Designing a minibinder against a CENP-V/GFA domain

A tryptophan on one of the target's strands marks this site, with arginines and hydrophobic loop residues around it. The target is a CENP-V/GFA domain-containing protein from Alphaproteobacteria, possibly just one domain of it, and the binder has 92 residues. All structures and outcomes here are computed, not measured.

Target sequence: MSRDAIRNAQCSCGQFRLTVRGDPEWVNMCNCYDCQRRSGSAFHIAGFFREEQVLENEGDRTLYRRPTNEGRTLDLEFCPVCGVSLLFRVKLRPGMVAIHAGCFADRDFPAPDKIWFAHRAHPWVVLPPGENMTPPPE

Starting binder: GFSEEEKELLRELFRLLFELLRNNETEETIERAAKEWKEEHNMKVEVFVAVHPEDAVYVWIKDENGKWHEFDLDGDNEEEIMEKLEDFFRRH

The two are predicted to dock like this:
């Protein structure tokens, strides 16, 4: 049942949209400063899906290619009309696409199970009970 | 501090990670290599290696006072990161 569930994600204006089947392989919450800046939020949450889970991928998008290590890039796609960032891909995780959890606008979307940079979270953020992927705060 | 043997093992770890990054190895391969390296070298120094979801590799090394020091391998080049590691050795 849940592996056949259809999930819809879109930008704010609706023109950039995805349809996926099933649950993400995992869900990250990241509190690092770059994720705070590029999301414009206190933290960033993304579900990692296999590419074959993506059934439809429609609309115009602008590619932002951020350099990372050794000539690799973070390949982020955002709506050119409303500015909402919807997904990204990285070479270290071939065959995966990360879809920003907020774009599903679905309160039943799976909770984060991996927590990054808890030390950099705002003190007023209550962290979900996922696995800490970085050393604890000092 | 660190013994000369411990320093050399840590240098080997960083060089291994950069080699894997240059070869476009996957997250799984990098994490497995780091785990195998730690198991093969009975080292008292606590080291934490993680592949961040945004394609960055981090190494944390715990010093003699229990404090974690962060090395972001998504920084400039290998030479600059290795120099930061040597500075760390001089201070600890």
């Amino acid at each position: 049942m849940s592996r056949d569930a259809i999930r819809n994600a879109q930008c704010s204006c609706g023109q950039f949209r995805l349809t996926v089947r099933g649950d993400p392989e995992w869900v990250n919450m990241c509190n690092c400063y770059d994720c705070q800046r590029r999301s414009g939020s206190a933290f960033h949450i993304a579900g990692f899906f296999r590419e074959e889970q993506v059934l439809e991928n429609e609309g115009d998008r602008t590619l932002y290619r951020r350099p990372t290590n050794e000539g690799r890039t973070l390949d982020l796609e955002f709506c050119p009309v409303c500015g909402v960032s919807l997904l990204f891909r990285v070479k270290l995780r071939p065959g995966m696409v990360a879809i920003h959890a907020g774009c599903f606008a679905d309160r039943d979307f799976p909770a984060p199970d991996k927590i990054w940079f808890a030390h950099r979270a705002h003190p007023w953020v209550v962290l979900p009970p996922g696995e800490n992927m970085t050393p604890p705060p000092e | 501090g660190f013994s000369e043997e411990e320093k050399e093992l840590l240098r080997e770890l960083f060089r291994l990670l950069f080699e894997l990054l240059r070869n476009n190895e996957t997250e799984e391969t990098i994490e497995r290599a780091a785990k195998e390296w730690k198991e093969e070298h009975n080292m008292k120094v606590e080291v934490f290696v993680a592949v961040h979801p945004e394609d960055a590799v981090y190494v944390w090394i715990k010093d003699e006072n229990g404090k974690w020091h962060e090395f972001d391998l998504d920084g400039d080049n290998e030479e600059e990161i290795m120099e930061k590691l040597e500075d760390f050795f001089r201070r600890h």

Each candidate changes the binder and is compared with the working design, the best so far.

What does A56Y do on the binder's second strand? Result: predicted binding is about the same. Alanine only grazes target L92, whereas tyrosine hydrogen-bonds to target D34 and R66. Binder E27 loses its salt bridge to target R93 as binder D55 gains one, so the changes may cancel. Alanine stays.

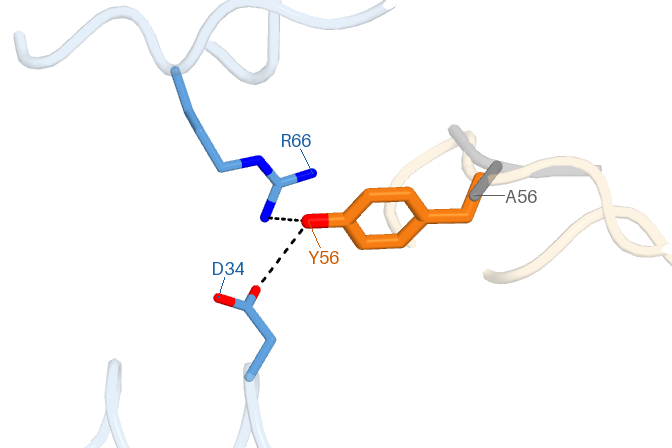
A56Y near target D34 and R66, with the old side chain gray, the new one orange and target residues blue. In every panel, a dashed line is a polar contact in that particular model; the text follows the consensus of the predictions, so the two can differ.

How do L21Q in the first helix and W60E on the second strand fare? Result: computed binding goes down sharply, and both are dropped. Leucine lay against target N69 and R72, and tryptophan against target F117, T134 and P135. The candidate has no reliable placement. Losing hydrophobic packing is a plausible cause, though either substitution could be responsible.

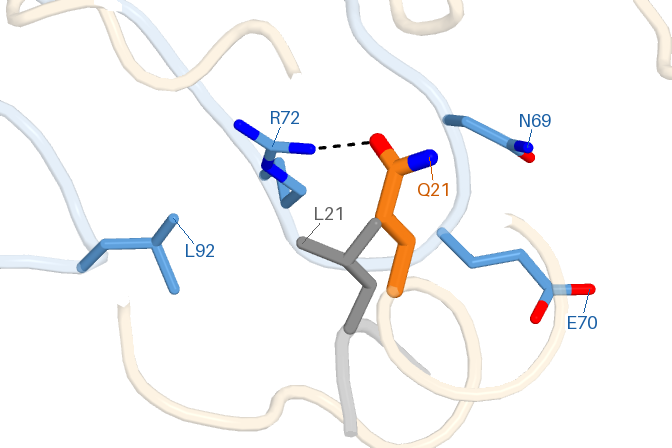
L21Q with target N69, E70, R72 and L92.

What about E25M, in a loop? Result: the calculation shows no preference. Both side chains merely brush target L92, and new packing by binder I30 on that leucine brings no evident benefit. Glutamate remains.

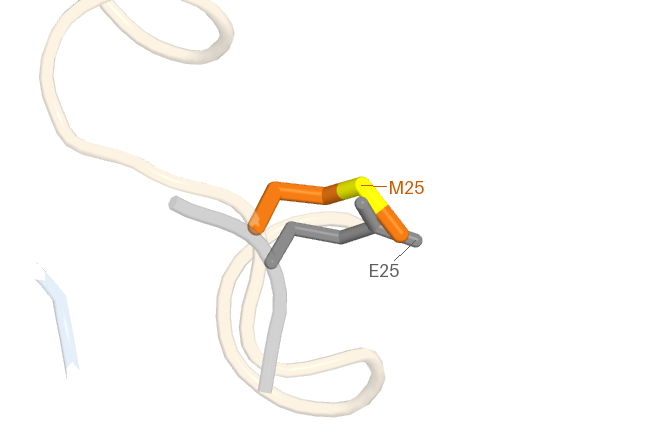
E25M, with no target residue near enough to draw.

What follows from the loop substitution D76G? Result: predicted binding is stronger, and this becomes the working design. Aspartate had no lasting contact, and glycine only skims target N69. Elsewhere, binder E54 gains a backbone hydrogen bond with target R66, and binder D55 bonds to the backbone of target L92. Glycine's flexibility may let the binder settle more comfortably.

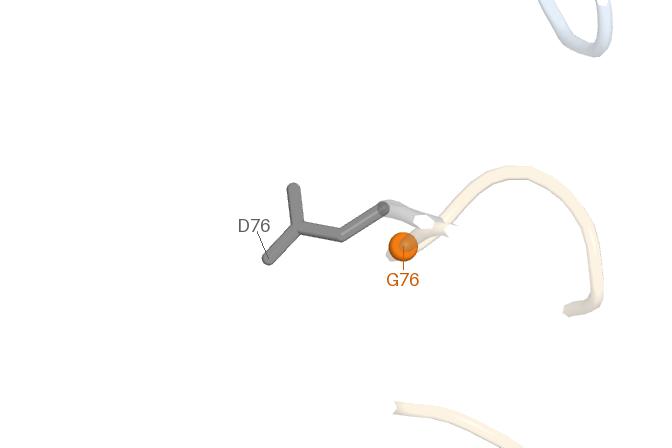
D76G, with no target residue within drawing range.

How do F48M, A56D and G75K act together? Result: the calculation favors them, and all are carried forward. On the first strand, methionine keeps phenylalanine's packing on target T134 and P135 but gives up M133. D56 forms a salt bridge with target R66, and K75, replacing an uninvolved loop glycine, forms one with target D34. Binder E54 also no longer crowds that like-charged aspartate. Charge matching probably helps, but the credit is shared.

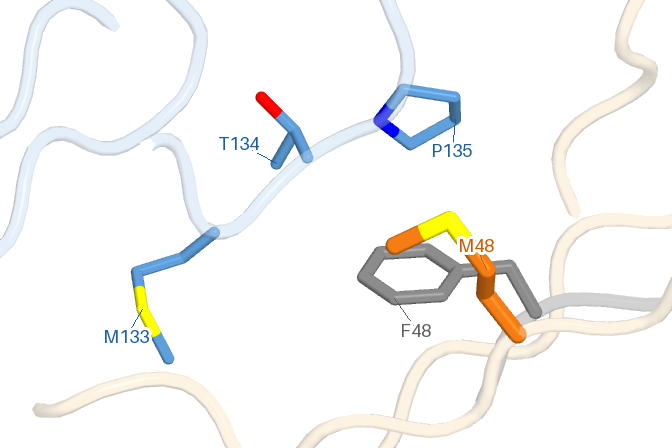
F48M beside target M133, T134 and P135.

What happens with P53A in a loop and K67R on the third strand? Result: this candidate is less likely to bind, by the model, and is set aside. Proline fits against target N28, F48 and W116, while alanine retains only F48. Either residue at binder position 67 just grazes target E138. Reduced packing is the likelier cause, though it is not isolated.

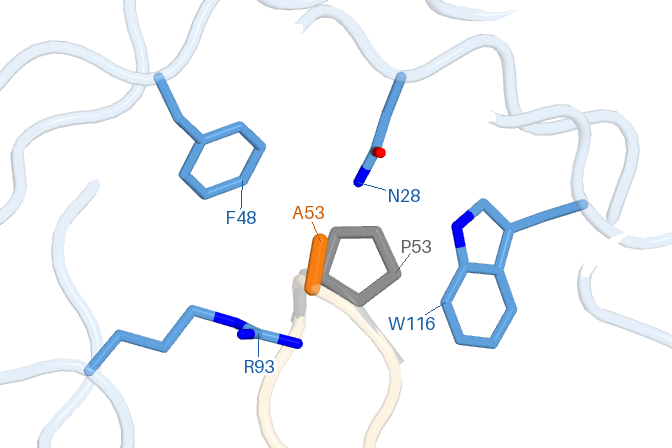
P53A among target N28, F48, R93 and W116.

And if P53M comes with E27W? Result: computed binding holds level, so neither is adopted. Methionine packs on target N28 and F48, reaching F88 instead of W116. Tryptophan, like the loop glutamate, packs on target L92 and R93 and keeps a backbone hydrogen bond to L92, which needs no particular side chain.

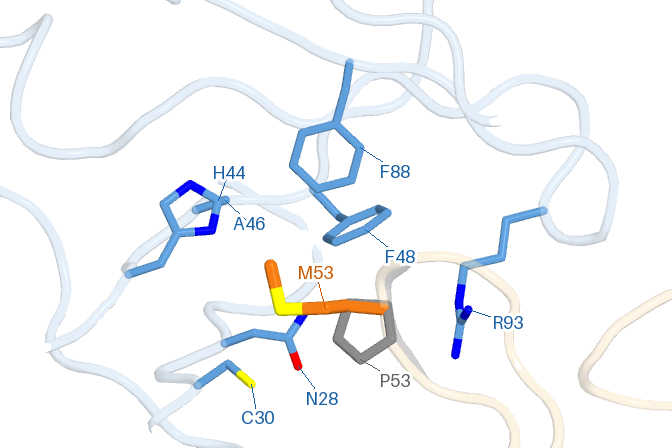
P53M with target N28, F48, F88 and their neighbors.

Do N24Q and K67E matter? Result: predicted binding hardly moves, and the working design stands. Loop position 24 swaps a glancing contact with target R72 for one with target E70. Position 67 barely meets target E138, which may explain why reversing its charge is tolerated.

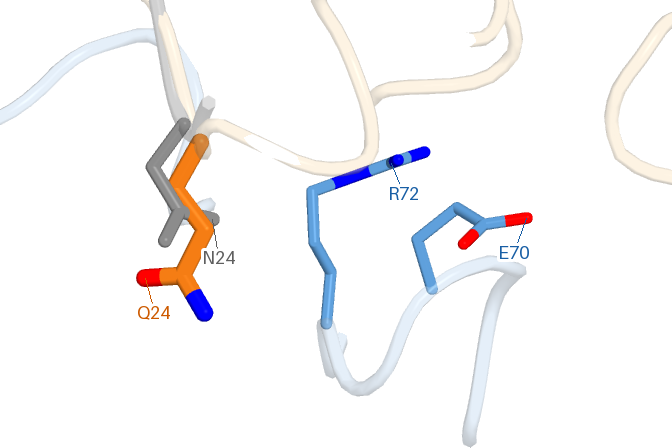
N24Q near target E70 and R72.

What does N77S change in its loop? Result: by the model, the candidate is about as likely to bind. Both small polar residues sit at the fringe of target N69. Asparagine stays.

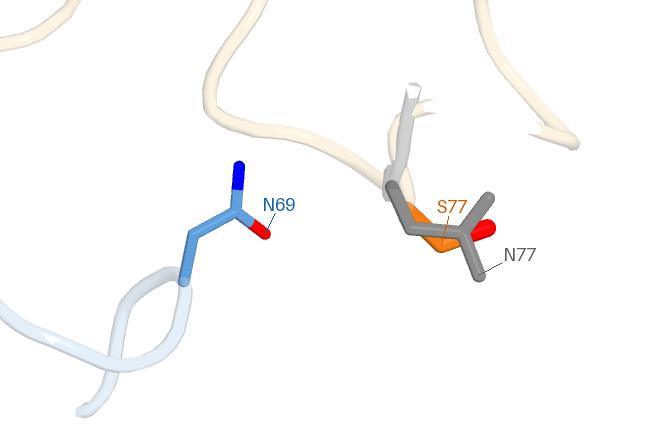
N77S beside target N69.

What comes of D56G? Result: predicted binding is much weaker, so aspartate is kept. Its salt bridge to target R66 disappears, and glycine only brushes target L92. Binder D55 takes over R66, but binder L21 and I30 lose their packing on L92. The aspartate seems to hold the interface in position, though glycine may also loosen the strand.

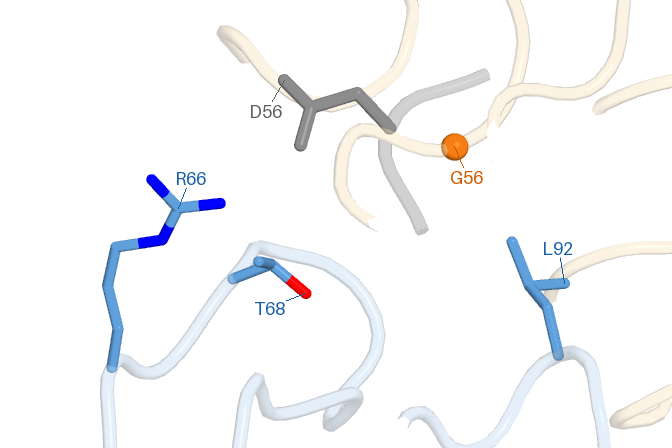
D56G with target R66, T68 and L92.

How does D74Y fare in its loop? Result: the calculation disfavors it, and aspartate remains. Aspartate bonded to the backbone of target N69 and formed a salt bridge with target R72. Tyrosine packs along target R66, P67 and T68 and makes backbone-mediated hydrogen bonds, but binder D55 loses its bridge to R72 as well. The added packing apparently cannot replace the charge pairing.

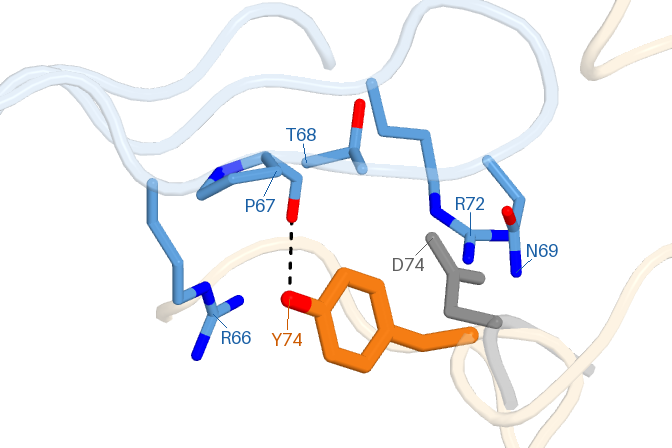
D74Y with target R66, P67, T68, N69 and R72.

What do L21I, D55P and D74T do together? Result: the candidate is far less likely to bind, by the model, and is discarded. Isoleucine loses leucine's packing on target L92. Proline gives up all of aspartate's contacts, including those with target R72, L92 and R93. Threonine holds target N69 through a backbone bond but cannot form the salt bridge to R72. Proline may distort the second strand, although blame cannot be assigned.

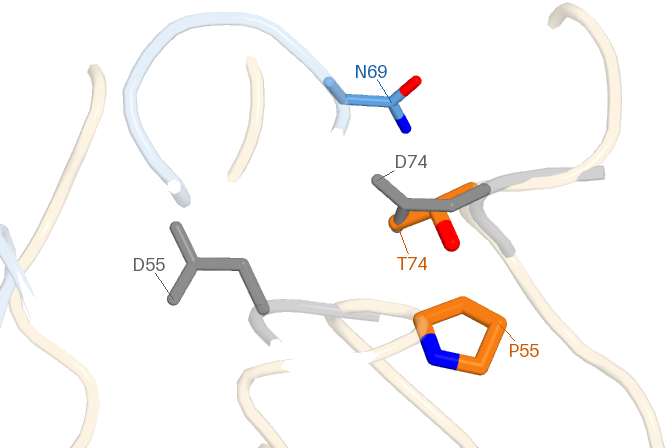
D55P and D74T near target N69, with the old binder laid onto the new pose.

What about M48Y, K75G and K84Q? Result: computed binding goes down, and none is kept. Tyrosine adds packing and a hydrogen bond at target M133, while helical position 84 stays out of contact. Glycine removes the salt bridge to target D34, and binder E54 again sits close to that like charge. This suggests, without isolating it, a role for the lysine.

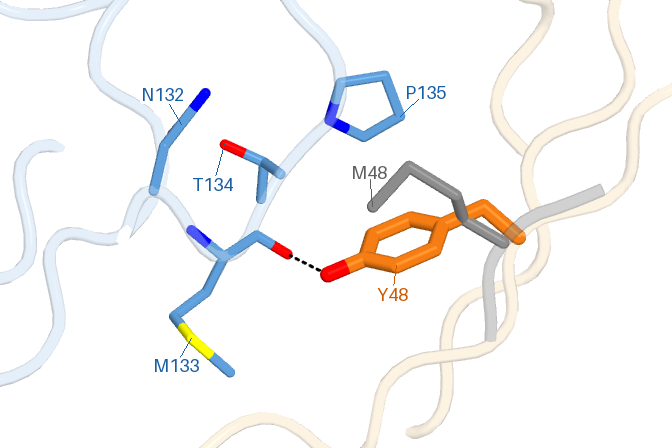
M48Y alongside target N132, M133, T134 and P135.

How do L21M and E54D compare? Result: predicted binding is essentially unchanged, and both are left behind. Methionine packs on target N69 instead of L92. In the loop, the shorter aspartate keeps glutamate's salt bridges to target R38 and R66 and its packing on target L74, but no longer reaches target F88.

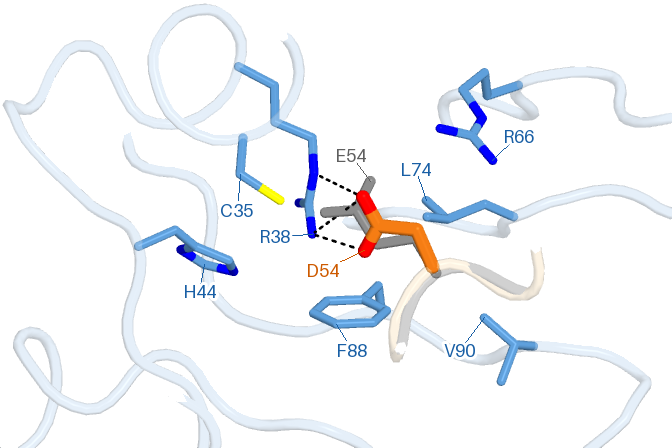
E54D among target R38, R66, L74 and F88.

And E54D paired with F14I, in the first helix? Result: computed binding goes up, giving a new working design. Neither residue at position 14 has a steady target contact, though binder F18 now packs on target E70. D54 keeps target R38 and L74 but lets go of R66 and F88. The contacts do not readily explain the gain, and neither substitution is tested alone.

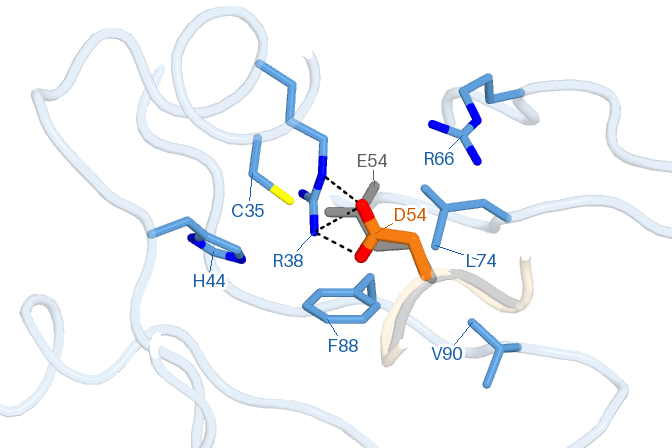
E54D with target R38, R66, L74 and F88.

What does D55G do on the second strand? Result: the calculation rates it about equal, and aspartate stays. Aspartate forms a salt bridge with target R72, packs on target V90 and L92, and bonds to the backbone of target K91 and L92. Glycine only skims this patch, while binder P53 gains a backbone bond to target R93. A well-connected side chain can thus be dispensable in the model.

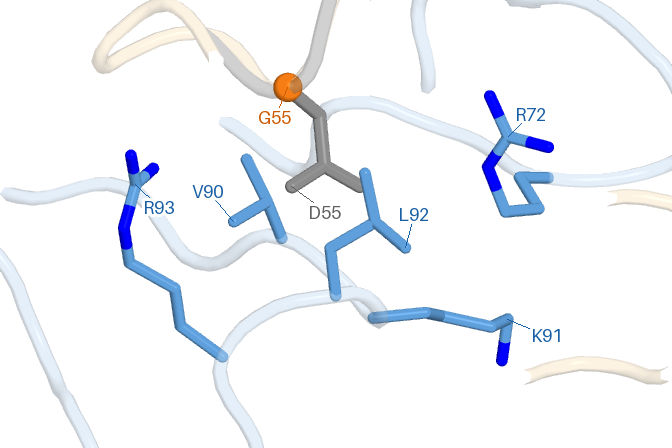
D55G facing target R72, V90, K91, L92 and R93.

The best design overall carries F14I, F48M, E54D, A56D, G75K and D76G. Its predicted binding is much stronger than the starting binder's, and its interface is confidently modelled.

Final binder: GFSEEEKELLRELIRLLFELLRNNETEETIERAAKEWKEEHNMKVEVMVAVHPDDDVYVWIKDENGKWHEFDLDKGNEEEIMEKLEDFFRRH

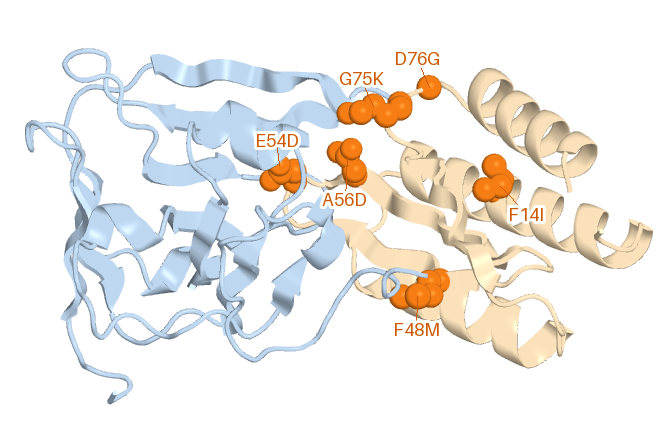
The final complex, target pale blue and binder pale orange, with side chains that differ from the start as orange spheres.

The predictions favor a binder that matches this target's charges. They support aspartate at binder position 56 facing target R66, aspartate over tyrosine at 74 beside target N69 and R72, and glycine at 76. An acid at 54 facing target R38 and a lysine at 75 facing target D34 complete the pattern, though their individual contributions are less certain.

The favored design also packs binder H52, P53, Y58 and W60 around target W116 and F117, and binder L21 and I30 against target L92. Methionine appears tolerated at binder positions 21 and 53, and positions 24, 25, 67 and 77 look permissive. The calculations argue against glycine at 56 and tyrosine at 74. From combined substitutions only, they also caution against glutamine or isoleucine at 21, alanine at 53, proline at 55, glutamate at 60 and losing the lysine at 75.